The target is a serine/threonine protein kinase from Burkholderiaceae, and the sequence used here may represent a single domain of it.

Target sequence: MSDNIVWVADVEATLEEAPRLAHRGFSWLVQEAIAQTVPGHGTSAYDVPVYRPGINAAAWSVQVCDDLRQCGVEVRVGRTVFYSCPGPISVRCRHCGTTHDQDVPWGNAVSAWYDNEADDSLTCPTCSRRERVIDWTFLELDWAFGNLGFGFHNWSIADRLSEELGQVLGHRMKIAYQHY

Its binding site combines helix, strand and loop surfaces and is met by a helical minibinder of 69 residues.

Starting binder sequence: MTNEEKREEFMELAEELYKKVFVENKNLNPEEKDEYRRKIDKIDLDVDIAGEATEEQIEALRELIKEVQ

Predicted starting complex, target first:
């Protein structure tokens, strides 16, 4: 299967609107010839199609993929934490910038978010401000939380791809990396 | 079981469950597969957060494997 995925995650889409926005975003990828509607060889880990790059893929990439058969894009609809495993995890408070690890229960907050619990917030031990876990920064590679993501398999996409896709959807997008 | 033995057992069961749901199963519809995806993703997330697997999480995988058969 693929070793690396760059996720462009819509962090504003509700679960209810995610299928429509998935269609809109993927249609734009096809319209711009970034992707094709033809699935590549195989599927993702969850039997989800991974669509082949389109003729313009290179124009939207940092580097041209050496083996196009290994490159593709999948569309993920449904409540998802987009994260890179493993290693020590720490989180940075958005207000004071202090980095924390075991002194905040970030794991419990992530689990609460995934389970759609009412309280998924963390209080910063340094500045005492409280924010939802999704508004903290995970280190050294940030995580994303959402209901919609576009996963670019083995594909070093250019920054403008995520920017343009965000404009198409009218939503803030966040990059997360996944390595298998 | 040691923590290393639990991790190995967890990984083996997770791979078995994945194969039964997504590779071998011909009777689950897309909605049913999505529900298993959600459950597997949650258990994996909790293990990754903790850095270790518990006997309770191992048993949860065993129960899901029995259910999907």

On the target, a loop from Thr43 to Asp47 presents Tyr46. A stretch of strand and loop runs from Arg76 through Val81 to Tyr83 and Cys85, and a helical face carries Trp106, Gly107, Val110, Ser111, Tyr114 and Asp115. The binder engages the site mainly through its second helix.

All structures and effects on binding described here are computed, not measured. Each variant is built on and compared with the baseline, the best design up to that point.

## Variant 1: K33Q

Lys33, in the binder's second helix, forms a salt bridge with target Asp47. With K33Q the design ranks about level with the baseline, and the swap is not kept. Gln33 makes no stable target contact, which suggests that the bridge contributes little.

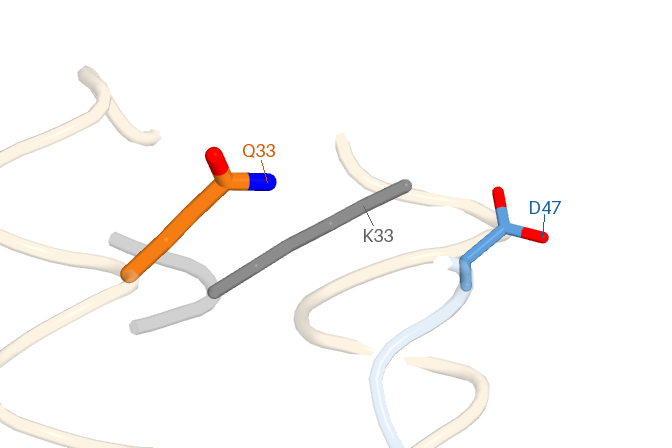
K33Q beside target Asp47, with the old side chain in gray, the new one in orange and target residues in blue. Throughout, dashed lines are the polar contacts of just the one model drawn; some don't hold up in repeat predictions, and the text doesn't count them.

## Variant 2: I58V

I58V shortens Ile58, a residue of the binder's third helix with no lasting target contact. Predicted binding is essentially unchanged, so the baseline stands. Valine also stays off the target, and the lost methyl group appears to be dispensable.

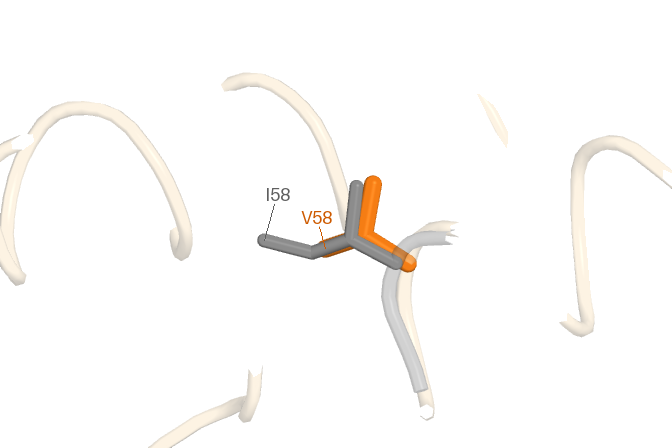
I58V, with no target residue near enough to be drawn.

## Variant 3: R38M/L45W

R38M/L45W alters two residues of the binder's second helix. Arg38 has a backbone hydrogen bond with target Tyr114, and Leu45 rests against target Val81, Tyr83, Val110 and Tyr114. The variant scores far below the baseline and is dropped. It cannot be placed reliably on the target. Tryptophan may be too bulky for the space leucine fills, but the two swaps are not tested separately.

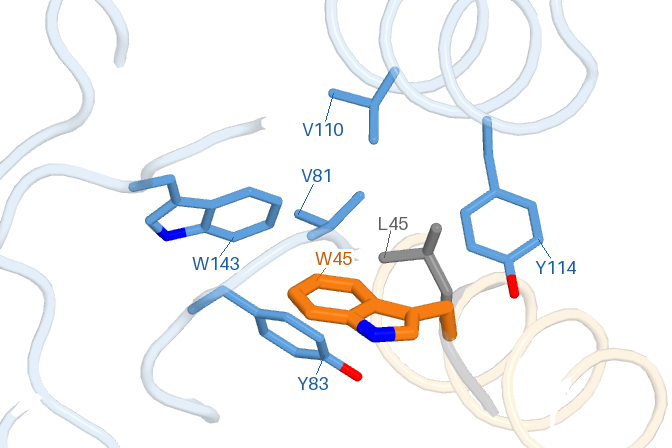
L45W overlaid on the baseline pose, with target Val81, Tyr83, Val110, Tyr114 and Trp143.

## Variant 4: K33M

K33M puts a nonpolar chain in place of binder Lys33, the salt-bridge partner of target Asp47. The swap is computed to be neutral and is left out. Met33 has no persistent target contact, while binder Ile40 now lies against target Tyr46. As with glutamine, removing this charge seems to cost little.

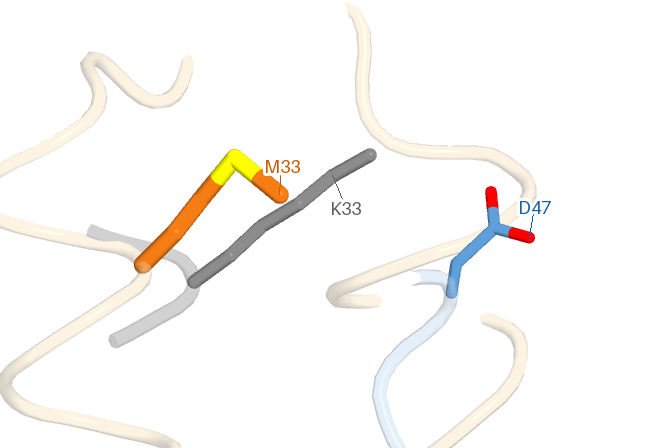
K33M next to target Asp47.

## Variant 5: I49Q

Binder Ile49, in the second helix, covers Trp106, Gly107 and Val110 on the target's helical face. I49Q is expected to reduce affinity sharply, and isoleucine stays. No dependable binding pose emerges. The patch is largely nonpolar, so a glutamine amide would probably give up water there without finding hydrogen-bond partners in return.

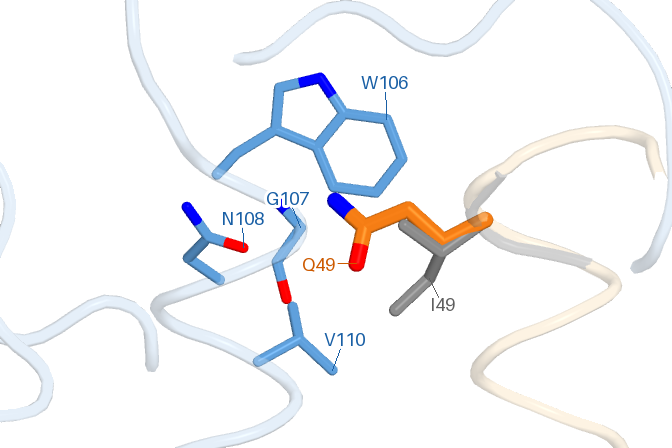
I49Q overlaid on the baseline pose, with target Trp106, Gly107, Asn108 and Val110.

## Variant 6: L45W/D48Y

L45W/D48Y enlarges two binder residues one turn apart. Leu45 sits among the target's valines and tyrosines, while Asp48 hydrogen-bonds to target Tyr83 and leans on it and on Cys85. The pair ranks far worse and is discarded. Its placement on the target is uncertain. Crowding is plausible, and both variants containing Trp45 fare poorly, although neither isolates it.

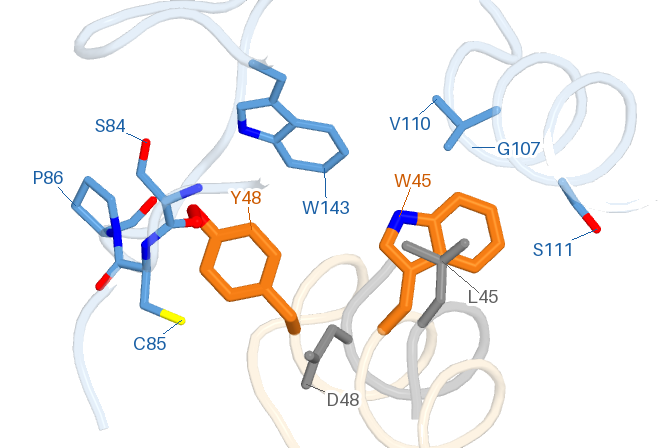
L45W/D48Y with target Ser84, Cys85, Pro86, Gly107, Val110, Ser111 and Trp143.

## Variant 7: K19H

K19H changes a lysine in the binder's first helix that has no consistent target contact. The ranking hardly moves, and the baseline is retained. Histidine finds no partner either, presumably because the position lies outside the interface.

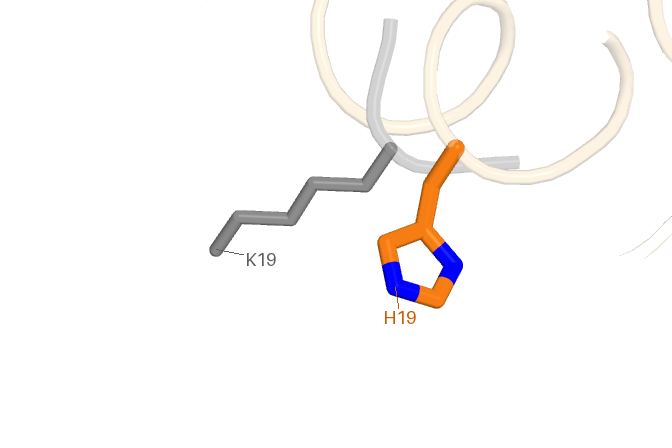
K19H, with no target residue within drawing range.

## Variant 8: Y18L

Tyr18, in the binder's first helix, only grazes target Ser44 and Ala45. The Y18L variant is predicted to bind better and becomes the baseline. Leu18 packs against target Tyr46, which binder Phe22 and Arg37 also touch. The smaller, branched side chain probably fits this loop more closely and adds nonpolar cover around the ring.

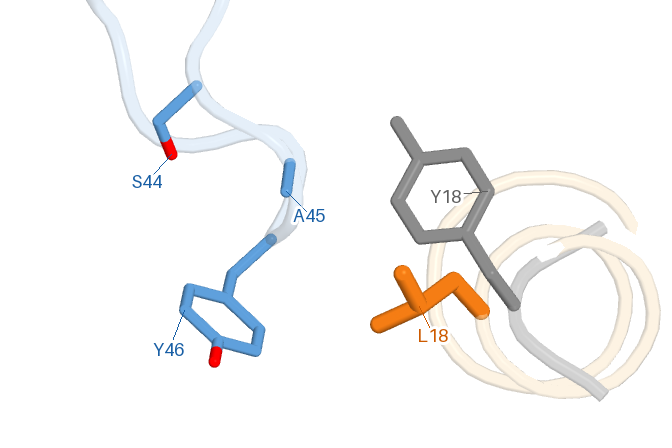
Y18L with target Ser44, Ala45 and Tyr46.

## Variant 9: D48L

D48L removes the carboxylate of binder Asp48, which touches target Tyr83 and hydrogen-bonds to it. The variant scores on a par with the baseline and is not adopted. Leu48 contacts target Tyr83, Ile89 and Trp143, and binder Leu18 picks up target Ala45. The new nonpolar packing may roughly repay the lost hydrogen bond.

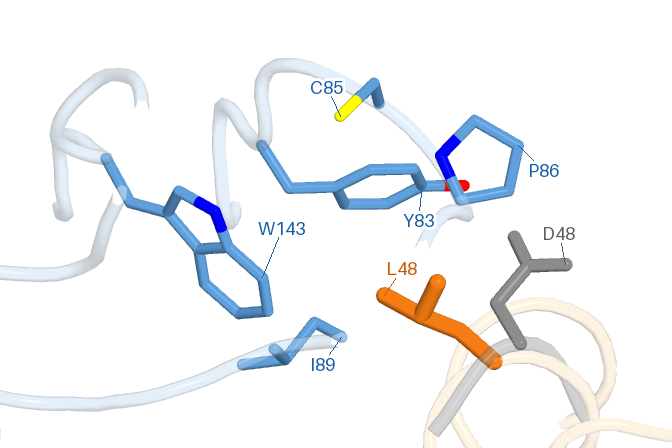
D48L with target Tyr83, Cys85, Pro86, Ile89 and Trp143.

## Variant 10: I49Y

I49Y places an aromatic ring where binder Ile49 meets target Trp106, Gly107 and Val110. The swap is computed to be unfavorable and is set aside. Tyr49 contacts target Tyr83, Ile89, Trp106 and Trp143 and hydrogen-bonds to the backbone of Ser84.

Elsewhere, binder Arg37 gains hydrogen bonds to target Thr80 and the Arg79 backbone. However, binder Arg38 loses its bond with target Tyr114, and binder Leu45 leaves target Val110 and Tyr114. Accommodating the ring apparently shifts the binder away from the helical face, at a cost the new contacts do not cover.

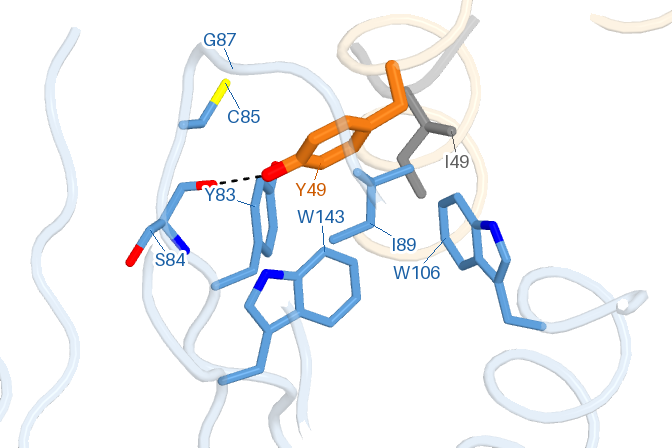
I49Y with the baseline binder overlaid on the new pose, near target Tyr83, Ser84, Ile89, Trp106 and Trp143.

## Variant 11: R37V/K42R

In the binder's second helix, Arg37 lies on target Tyr46, near the like charge of target Arg76. Binder Lys42 contacts target Ser111 and Tyr114, with a hydrogen bond to the serine and a salt bridge to Asp115. R37V/K42R is predicted to bind much worse and is rejected. No well-defined complex results. Valine may be too short to cover Tyr46, or arginine may fit the lysine's partners poorly despite keeping the charge.

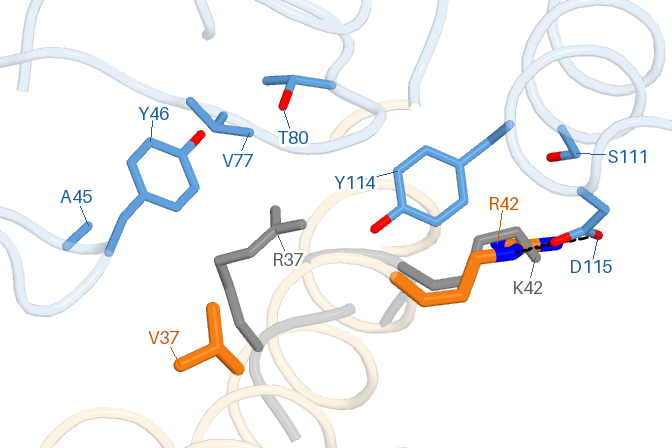
R37V/K42R with target Ala45, Tyr46, Val77, Thr80, Ser111, Tyr114 and Asp115.

## Variant 12: D41E

D41E lengthens Asp41, a second-helix binder residue that hydrogen-bonds to target Tyr46. Affinity is expected to stay about the same, and aspartate remains. Glu41 packs against Tyr46, forms a salt bridge with target Arg76 and hydrogen-bonds to target Tyr114. The cost of ordering and desolvating the longer chain may cancel these gains.

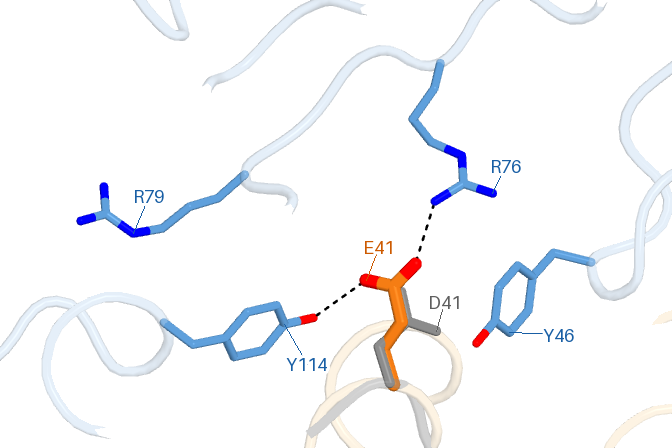
D41E with target Tyr46, Arg76, Arg79 and Tyr114.

## Variant 13: R37W/K42I

R37W/K42I replaces two positive binder residues: Arg37, which rests on target Tyr46, and Lys42, which engages target Ser111, Tyr114 and Asp115. The result ranks far below the baseline and is not carried forward. Its bound pose is unresolved. Isoleucine cannot make lysine's polar bonds, and tryptophan may crowd the target loop, so either swap could be responsible.

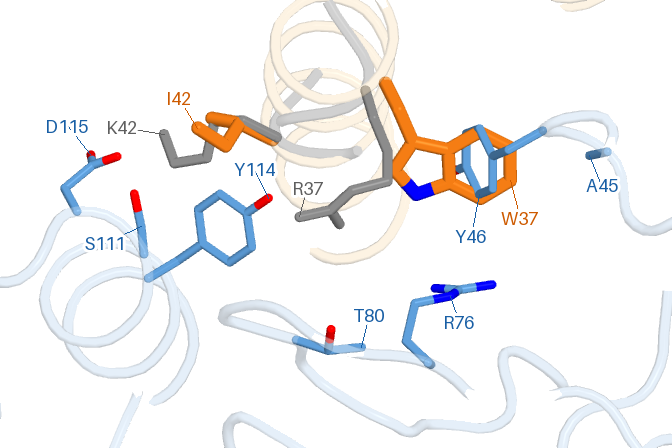
R37W/K42I overlaid on the baseline pose, near target Tyr46, Arg76, Ser111, Tyr114 and Asp115.

## Variant 14: R37K/L45R

R37K/L45R keeps a positive charge where binder Arg37 meets target Tyr46 and adds one where binder Leu45 meets target Val81, Tyr83, Val110 and Tyr114. The combination is computed to be strongly unfavorable, leaving the baseline in place. There is no trustworthy pose from which to read contacts. Burying a charge in the nonpolar patch is a likely cause, although R37K may contribute.

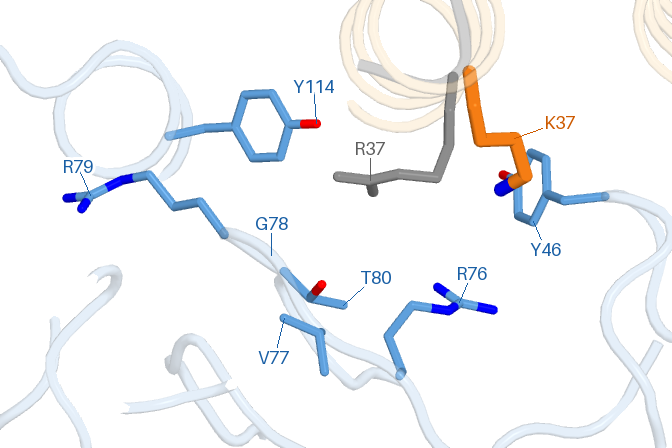
R37K overlaid on the baseline pose, with target Tyr46, Arg76 through Thr80, and Tyr114.

## Variant 15: V23K/D34E

V23K/D34E changes Val23 in the binder's first helix and Asp34 in its second, neither of which holds a stable target contact. The variant scores above the baseline, and both swaps are carried forward. Lys23 hydrogen-bonds to target Thr43 and the Ser44 backbone, and lies against target Asp47 in a salt bridge. Glu34 merely brushes target Val77, Gly78 and Arg79, while binder Arg37 gains a hydrogen bond to the Arg79 backbone. The lysine's loop contacts offer a plausible explanation, but neither swap can be credited alone.

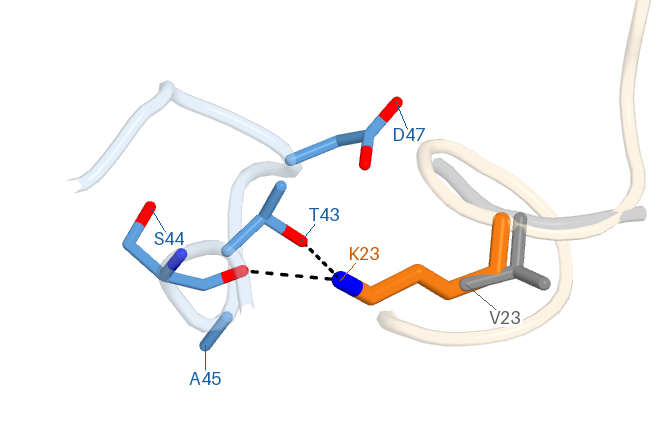
V23K with target Thr43, Ser44, Ala45 and Asp47.

## Variant 16: D41E

D41E is now applied to the updated baseline, where binder Asp41 still hydrogen-bonds to target Tyr46. Predicted binding again shows no clear change, and the swap is not kept. Glu41 packs against Tyr46, hydrogen-bonds to it and to target Tyr114, and pairs with target Arg76. Binder Arg38 gains a hydrogen bond to the Tyr114 backbone but also presses against the like-charged target Arg79. The added polar bonds seem once more to be offset by their costs.

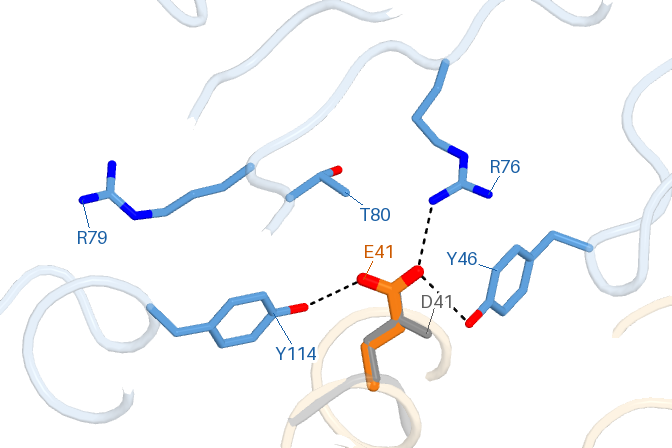
D41E with target Tyr46, Arg76, Arg79, Thr80 and Tyr114.

## Variant 17: D44I

Asp44, in the binder's second helix, makes only glancing contact with target Tyr83. D44I is expected to enhance affinity and joins the baseline. Ile44 touches Tyr83 just as lightly. Binder Asp41 now packs against target Tyr46, while binder Lys23 gains contact with target Ala45 and loses its salt bridge to Asp47. These contacts do not clearly explain the gain, though removing a charge beside a nonpolar surface may help.

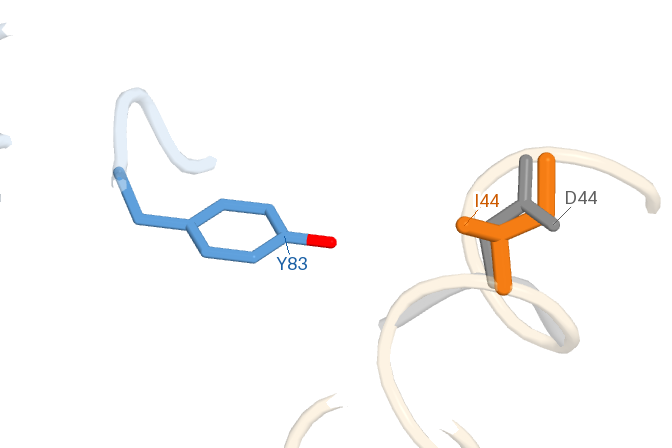
D44I beside target Tyr83.

## Overall best design

The best design carries Y18L/V23K/D34E/D44I and ranks far better than the start, with a confidently predicted interface.

Final binder sequence: MTNEEKREEFMELAEELLKKVFKENKNLNPEEKEEYRRKIDKIILDVDIAGEATEEQIEALRELIKEVQ

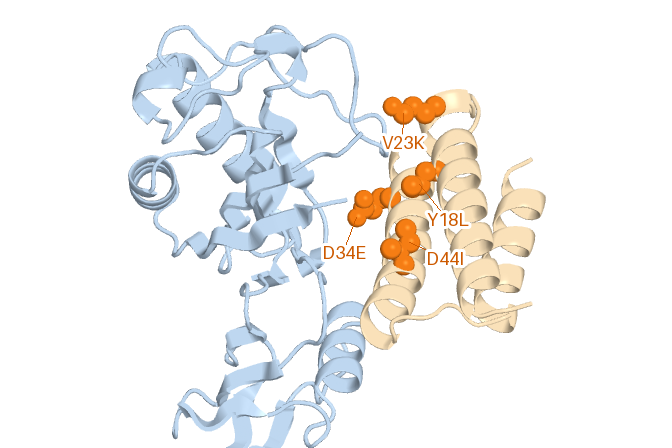
The whole final complex, with the target in pale blue, the binder in pale orange and side chains that differ from the start as orange spheres.

## What the target favors

The predictions favor aliphatic side chains at binder Leu45 and Ile49, covering target Tyr83 and the helical face. The evidence is most direct at position 49, where a polar amide and a larger ring each rank worse. Bulk or charge at position 45 also looks best avoided, although it is tested only in pairs. With the same caveat, the predictions favor keeping binder Arg37 against target Tyr46 and binder Lys42 against target Ser111 and Asp115.

At the target loop, the preferred binder surrounds Tyr46 with nonpolar Leu18 and Phe22 and a hydrogen-bonding acid of either length at position 41. Binder Lys23 and Glu34 are favored as a pair, and isoleucine is preferred to aspartate at position 44. Binder positions 19, 33, 48 and 58 tolerate the single swaps tried. Extra contacts alone do not ensure better predicted binding, especially when they come at the expense of packing on the target's helical face.